# Side-chain replacements in a minibinder for phosphoglycerate mutase

The target is phosphoglycerate mutase from Alphaproteobacteria.

Target sequence: MIPLLLIRHGRTEWNAQKKLQGRRDIPLSSEGREILETCEIPEQFSHFHWRSSPLKRAEQTAQILGATDLVLDDRLIEMDWGKWEGYTIRELRAQYGSAMKDNEAKGLQMCPEGGESPADVQNRLLPFLQELKTPTIAVTHKGVIRAIKSLAYNWDMTDKSPVPFNWNAGHLFMIDELGRPHAEAVNIELDVA

Starting binder sequence: MLSPQWIADITRRYLYRHDPGLLQEFIEFSNRDGDGELEDDPELFAEWRAKFARVVEAALAAA

Co-folded model of the target and the binder:
Amino acid sequence: MIPLLLIRHGRTEWNAQKKLQGRRDIPLSSEGREILETCEIPEQFSHFHWRSSPLKRAEQTAQILGATDLVLDDRLIEMDWGKWEGYTIRELRAQYGSAMKDNEAKGLQMCPEGGESPADVQNRLLPFLQELKTPTIAVTHKGVIRAIKSLAYNWDMTDKSPVPFNWNAGHLFMIDELGRPHAEAVNIELDVA
Amino acid sequence: MLSPQWIADITRRYLYRHDPGLLQEFIEFSNRDGDGELEDDPELFAEWRAKFARVVEAALAAA
């Protein structure tokens, strides 16, 4: 099995506004950078190879956390939120009413107009997971981490998540020879302790 | 004046070091309505800060 440590990008101005970012290339906010500058990768992961989503917020996060020889991997890019990008979930529910709630209830099959479903994200992640050969830190997005969590916990996203995640922590998965993720240790604080 | 993001981050790190059991309660509280994020919800943040007030005070004093 190959270890994969998943880290979500730091905060952006759009996180502060609760706006869906998707493929929009929003950089880290100054506060997001400042908080990340106080973080450290635990020593047990110091030999891991670094990958990140090509989006600025992910690449910047990896750089601040001390990535060396960073590889940008397009398969780690955020879920495409399509026409929902730039809006909050609250705004979309107000605008679309029951149609939005019905779409959200589809879980893995939820799909923004012109975007991806979580199932689509899982499908494009499969080659990335199958090709892993070395212990890896991947800096990515909530949509990607949720997609891997769904695979690891057999969670179809139609109900409450089986394990609550701290979205500012690292989440360690073991990837088997078929590319299937198995949760090893979640909610790992990025702090020297 | 520290933002909700700084306060939550400082408090999580304090709990991680000093009371991992209480940190677990914090994470569960933050996710009670799904994969929510405490720092992004002013009402949830205020409720959280009231519930964990003593720990937040201790964490900020230690920071």

All structures here are computed models, and the effects on binding are estimates that no experiment has checked.

## 1. Glu37 to Gln

Replacing the binder's loop residue Glu37 with Gln is predicted to boost binding. Glu37 forms salt bridges with target Arg8 and Lys142 and rests against Trp167. Gln gives up the bridges, stays against Trp167, and hydrogen-bonds to that residue's backbone and to target Asn166. An amide can donate hydrogen bonds as well as accept them, which may suit this spot. The candidate becomes the template for further replacements.

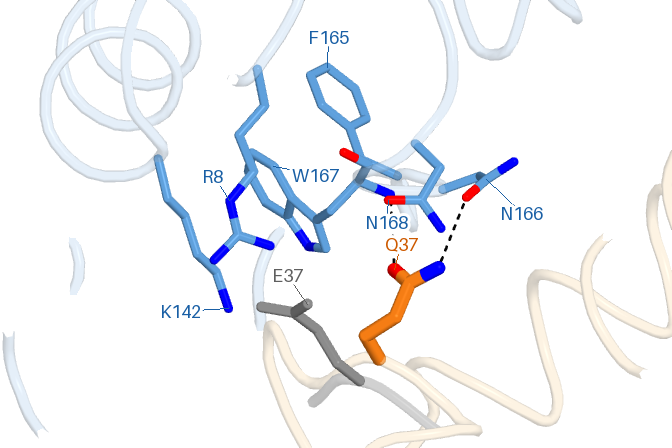
Glu37 to Gln near target Arg8, Lys142, Asn166 and Trp167, with the old side chain gray, the new one orange and target residues blue. Dashes in these pictures mark polar contacts in a single prediction; the description keeps to bonds found in a majority of the models.

## 2. Gln24 to Met

Changing Gln24 to Met in the binder's second helix diminishes predicted binding. Met settles against target Pro164, which Gln only grazes, and binder Arg13 gains a salt bridge to target Asp191. However, the hydrogen bonds from Gln37 disappear, a loss that may outweigh these gains. Gln24 stays.

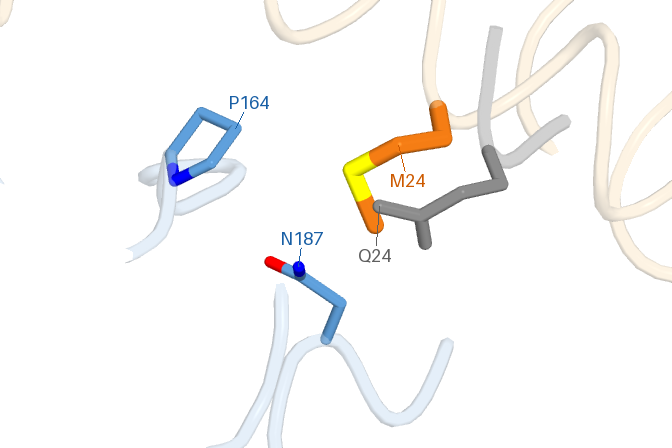
Gln24 to Met beside target Pro164 and Asn187.

## 3. Trp6 to Phe and Gln37 to Ser

Together, Trp6 to Phe and Gln37 to Ser are predicted to diminish binding sharply. In the template, Trp6 of the first helix lies against target Glu31, Glu34, Ile35 and Thr38, while Gln37 bonds to Asn166 and Trp167. Both side chains shrink, but the candidate has no reliable bound model, and this pair alone cannot show which matters more. Neither is retained.

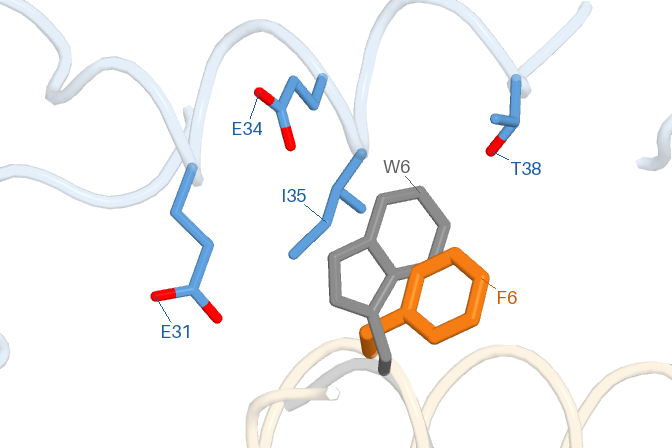
Trp6 to Phe with target Glu31, Glu34, Ile35 and Thr38.

## 4. Trp6 to Phe

On its own, Trp6 to Phe is also expected to diminish binding, though less severely. Where the broad indole covers a stretch of target helix, the smaller ring only brushes Glu31. Aromatic character alone seems insufficient, and Trp6 stays. The milder outcome suggests that Ser37 adds to the previous candidate's penalty in that setting.

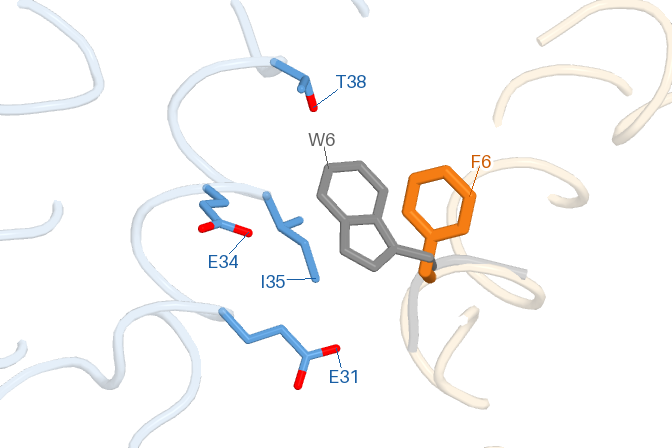
Trp6 to Phe along the target helix bearing Glu31, Glu34, Ile35 and Thr38.

## 5. Asp40 to Thr

Predicted binding diminishes when the binder's loop residue Asp40 becomes Thr. Asp makes a salt bridge with target Arg11 and a backbone hydrogen bond to Lys18, whereas Thr simply leans on Ala16 and Lys18. Salt bridges appear elsewhere, but Gln37 loses its hydrogen bonds. This basic patch probably prefers an acid, and the template is unchanged.

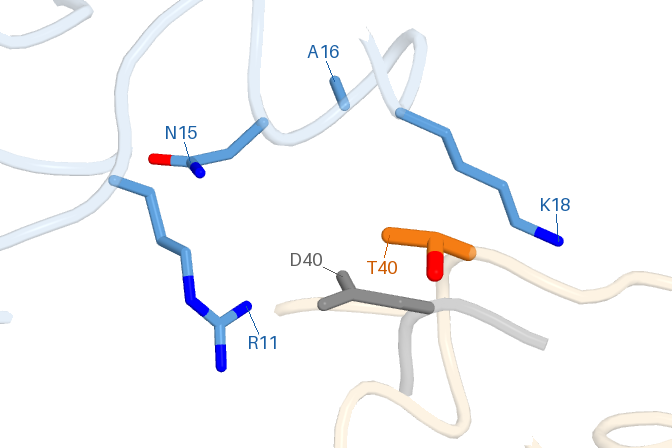
Asp40 to Thr near target Arg11, Asn15, Ala16 and Lys18.

## 6. Phe26 to Trp

Phe26 to Trp, in the binder's second helix, is predicted to boost binding. Neither ring touches the target consistently, so direct contact does not explain the gain. Elsewhere, binder Arg12 and Arg13 form salt bridges with target Glu189 and Asp191, and binder Asn31 hydrogen-bonds to target Trp167, while some packing along the first helix is lost. The larger ring may adjust how the helices sit. Trp26 joins the template.

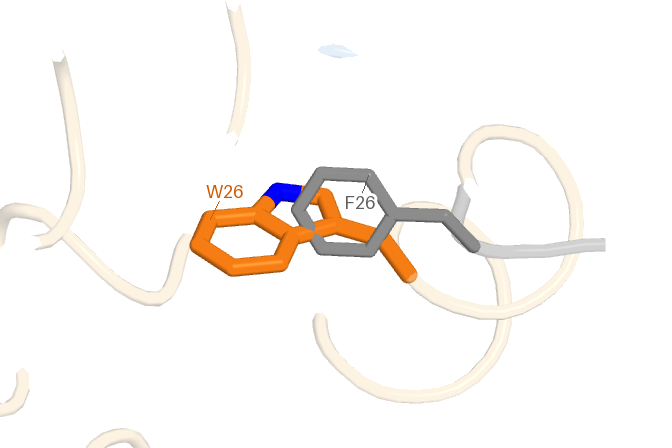
Phe26 to Trp, with no target residue close enough to be drawn.

## 7. Ser3 to Gly

With Gly replacing Ser3, ahead of the binder's first helix, binding is expected to diminish. The serine hydroxyl hydrogen-bonds to target Glu31, while Gly makes no lasting contact. The bond from binder Asn31 to target Trp167 also goes. Polar contacts gained with target Lys149 and Lys160 apparently fail to compensate, and Ser3 is kept.

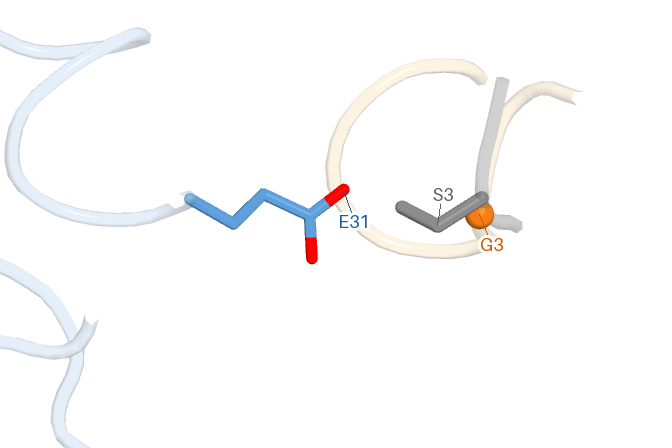
Ser3 to Gly beside target Glu31.

## 8. Arg12 to Lys

Exchanging Arg12 for Lys in the binder's first helix greatly diminishes predicted binding. Arg forms a salt bridge with target Glu189, but Lys hydrogen-bonds to Asn166 instead, and binder Asn31, Asp35 and Asp40 each lose contact with a target partner. Since the charge is unchanged, the reach and flat bonding geometry of the guanidinium group probably matter. Arg12 remains.

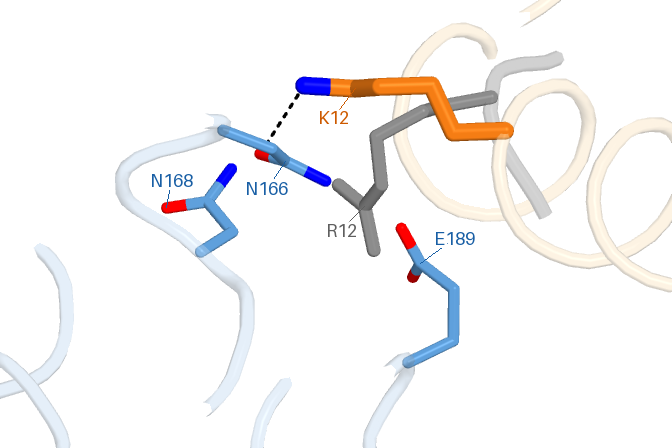
Arg12 to Lys among target Asn166, Asn168 and Glu189.

## 9. Arg12 to Glu and Asp40 to Met

A candidate combining Arg12 to Glu with Asp40 to Met is predicted to diminish binding severely. No dependable pose emerges. Glu would bring a negative charge toward target Glu189, and Met cannot reproduce the salt bridges that Asp40 now makes with target Arg8 and Arg11. Either could be harmful, and both are discarded.

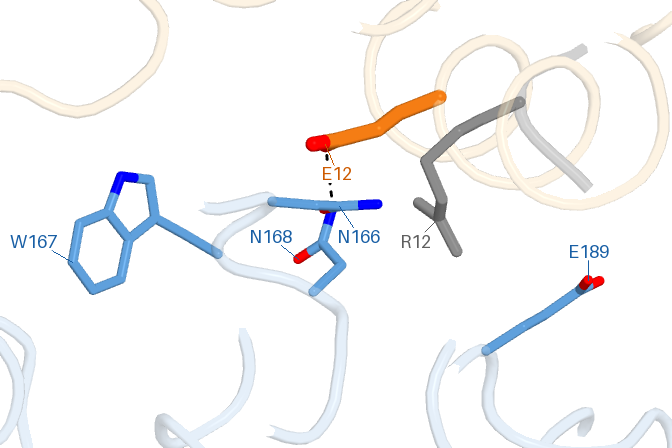
Arg12 to Glu near target Asn166, Trp167, Asn168 and Glu189.

## 10. Asp35 to Tyr

Replacing the binder's loop residue Asp35 with Tyr brings a steep drop in predicted binding. Asp pairs with target Arg146, lies against Trp167 and hydrogen-bonds through its backbone to Lys142. Tyr abandons all of these and rests on target Trp81. A bulky neutral ring seems poorly matched to this basic site, so Asp35 stays.

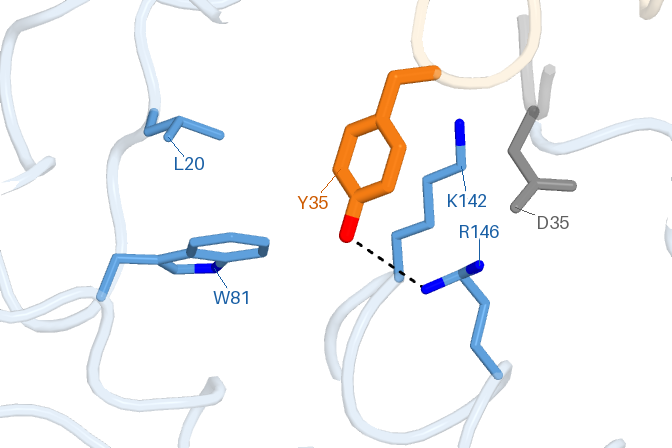
Asp35 to Tyr near target Trp81, Lys142 and Arg146, with the old binder laid onto the new pose.

## 11. Gln37 to Ser and Asp40 to Glu

Gln37 to Ser, made together with Asp40 to Glu, is predicted to boost binding. Ser hydrogen-bonds to target Asn168 in place of Gln's contacts with Trp167. Glu keeps the salt bridge to target Arg8, loses the one to Arg11 and lies against Asn15. The loop thus remains polar and acidic with different partners. Neither replacement can be credited separately, and both enter the template.

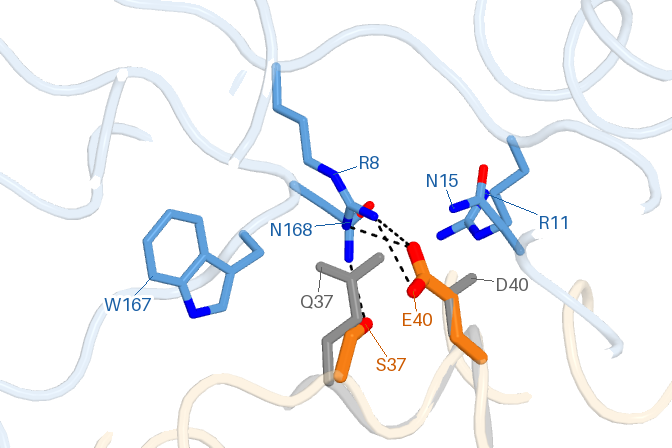
Gln37 to Ser and Asp40 to Glu with target Arg8, Arg11, Asn15, Trp167 and Asn168.

## 12. Arg12 to Met

Binding is expected to diminish greatly when Arg12 becomes Met. The template's Arg both lies against target Glu189 and pairs with its charge. Met is long and flexible but cannot form that salt bridge, a plausible cause, although the bound arrangement is too uncertain to inspect. Arg12 is retained.

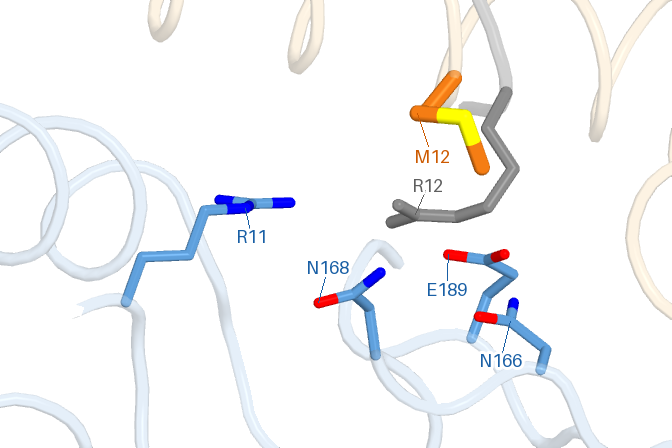
Arg12 to Met near target Asn166, Asn168 and Glu189, with the variant laid onto the template's pose.

## 13. Arg12 to His

Arg12 to His is likewise predicted to diminish binding sharply. Again there is no trustworthy pose. His is shorter and mostly uncharged at neutral pH, making it an unlikely substitute opposite target Glu189. Alongside Lys and Met, it suggests a need for both the charge and the shape of Arg, which stays.

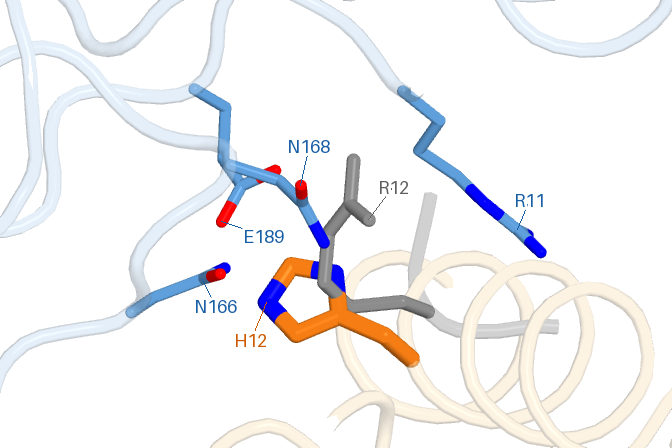
Arg12 to His with target Arg11, Asn166, Asn168 and Glu189.

## 14. Asn31 to Asp and Asp35 to Tyr

Pairing Asn31 to Asp with Asp35 to Tyr markedly diminishes predicted binding. In the binder's second helix, Asp31 preserves Asn's contact with target Pro164 and its hydrogen bonds to Trp167 and the Phe165 backbone. Tyr35 leaves target Lys142, Arg146 and Trp167 for Ile89. Given its effect alone in candidate 10, Tyr is the likelier cause, but the effect of Asp31 is unresolved. Neither is carried forward.

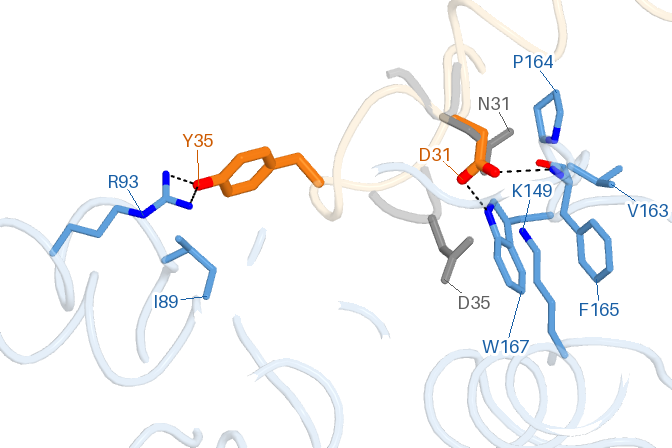
Asn31 to Asp and Asp35 to Tyr near target Ile89, Pro164, Phe165 and Trp167, with the old binder laid onto the new pose.

## 15. Glu40 to Ile

A large fall in predicted binding follows the replacement of Glu40 with Ile. The salt bridge to target Arg8 vanishes, and Ile only skims Arg11, Asn15, Ala16 and Lys18. Binder Asp35 also trades its contacts with target Arg146 and Trp167 for a bridge to Lys142. As with Thr, the missing carboxylate is a likely explanation. Glu40 remains.

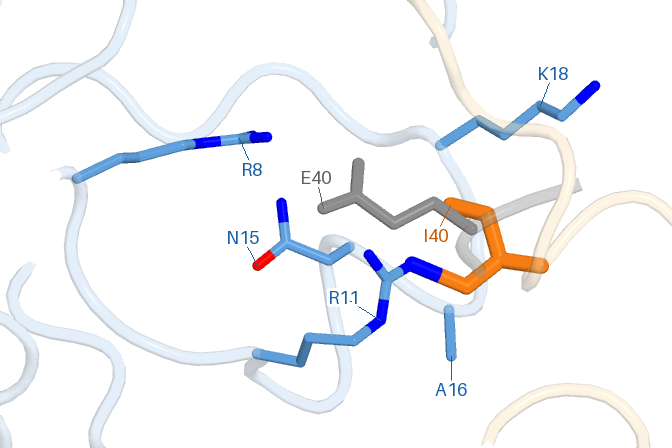
Glu40 to Ile among target Arg8, Arg11, Asn15, Ala16 and Lys18.

## 16. Glu39 to Arg

Turning the binder's loop residue Glu39 into Arg is predicted to diminish binding greatly. Glu lies against target Arg11 and hydrogen-bonds to Asn168. The reversed charge would probably be repelled by Arg11, though no credible complex is available to show this. Glu39 is kept.

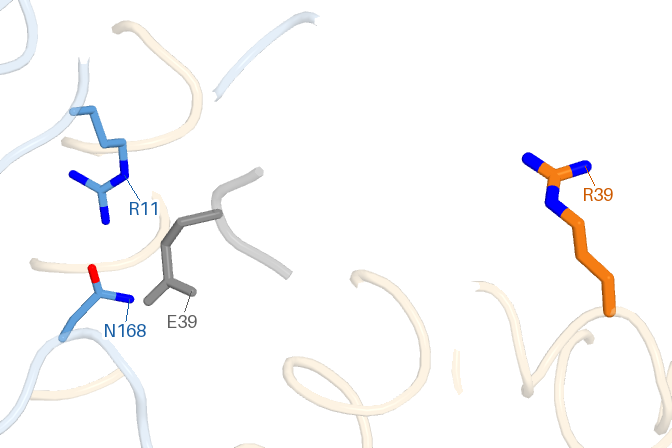
Glu39 to Arg beside target Arg11 and Asn168, with the variant laid onto the template's pose.

## What the predictions favor

The best design is candidate 11, which differs from the start by Phe26 to Trp, Glu37 to Ser and Asp40 to Glu. Its interface is modeled with confidence, and its predicted binding is far better than that of the starting binder.

Final binder sequence: MLSPQWIADITRRYLYRHDPGLLQEWIEFSNRDGDGSLEEDPELFAEWRAKFARVVEAALAAA

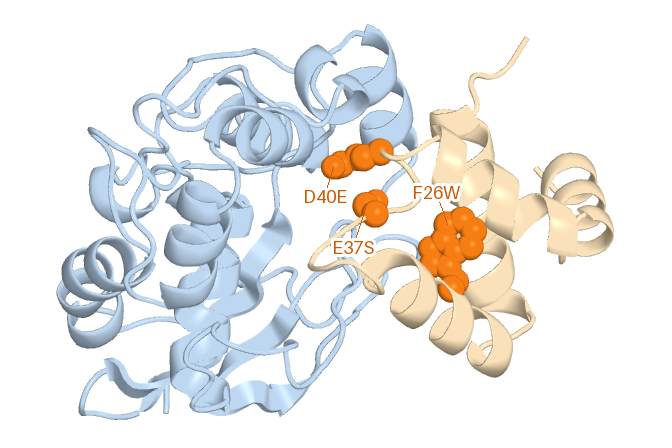
The final complex, with the target pale blue, the binder pale orange and the side chains that differ from the start shown as orange spheres.

Along the binder's first helix, the predictions favor Trp6 against the target helix around Ile35 and Arg12 opposite target Glu189, with Ser3 just ahead of them bonding to target Glu31. Binder Arg13 and Arg17 also pair with target Asp191, although neither was varied.

In the second helix, Ile27 and Asn31 meet the target loop around Pro164 and Phe165. Gln is preferred to Met at position 24, and Trp to Phe at position 26, apparently for indirect reasons.

The binder's loop is favored when acidic, with Asp35 at target Arg146, Glu39 at Arg11 and Asp or Glu at position 40 near Arg8. Position 37 accommodates a neutral hydrogen-bonding residue, either Gln or, when accompanied by Glu40, Ser.

The changes to avoid, by these predictions, are removing the hydroxyl at position 3, shrinking the ring at position 6, exchanging Arg12 even for Lys, and putting neutral or positive side chains in place of the acids at positions 35, 39 and 40.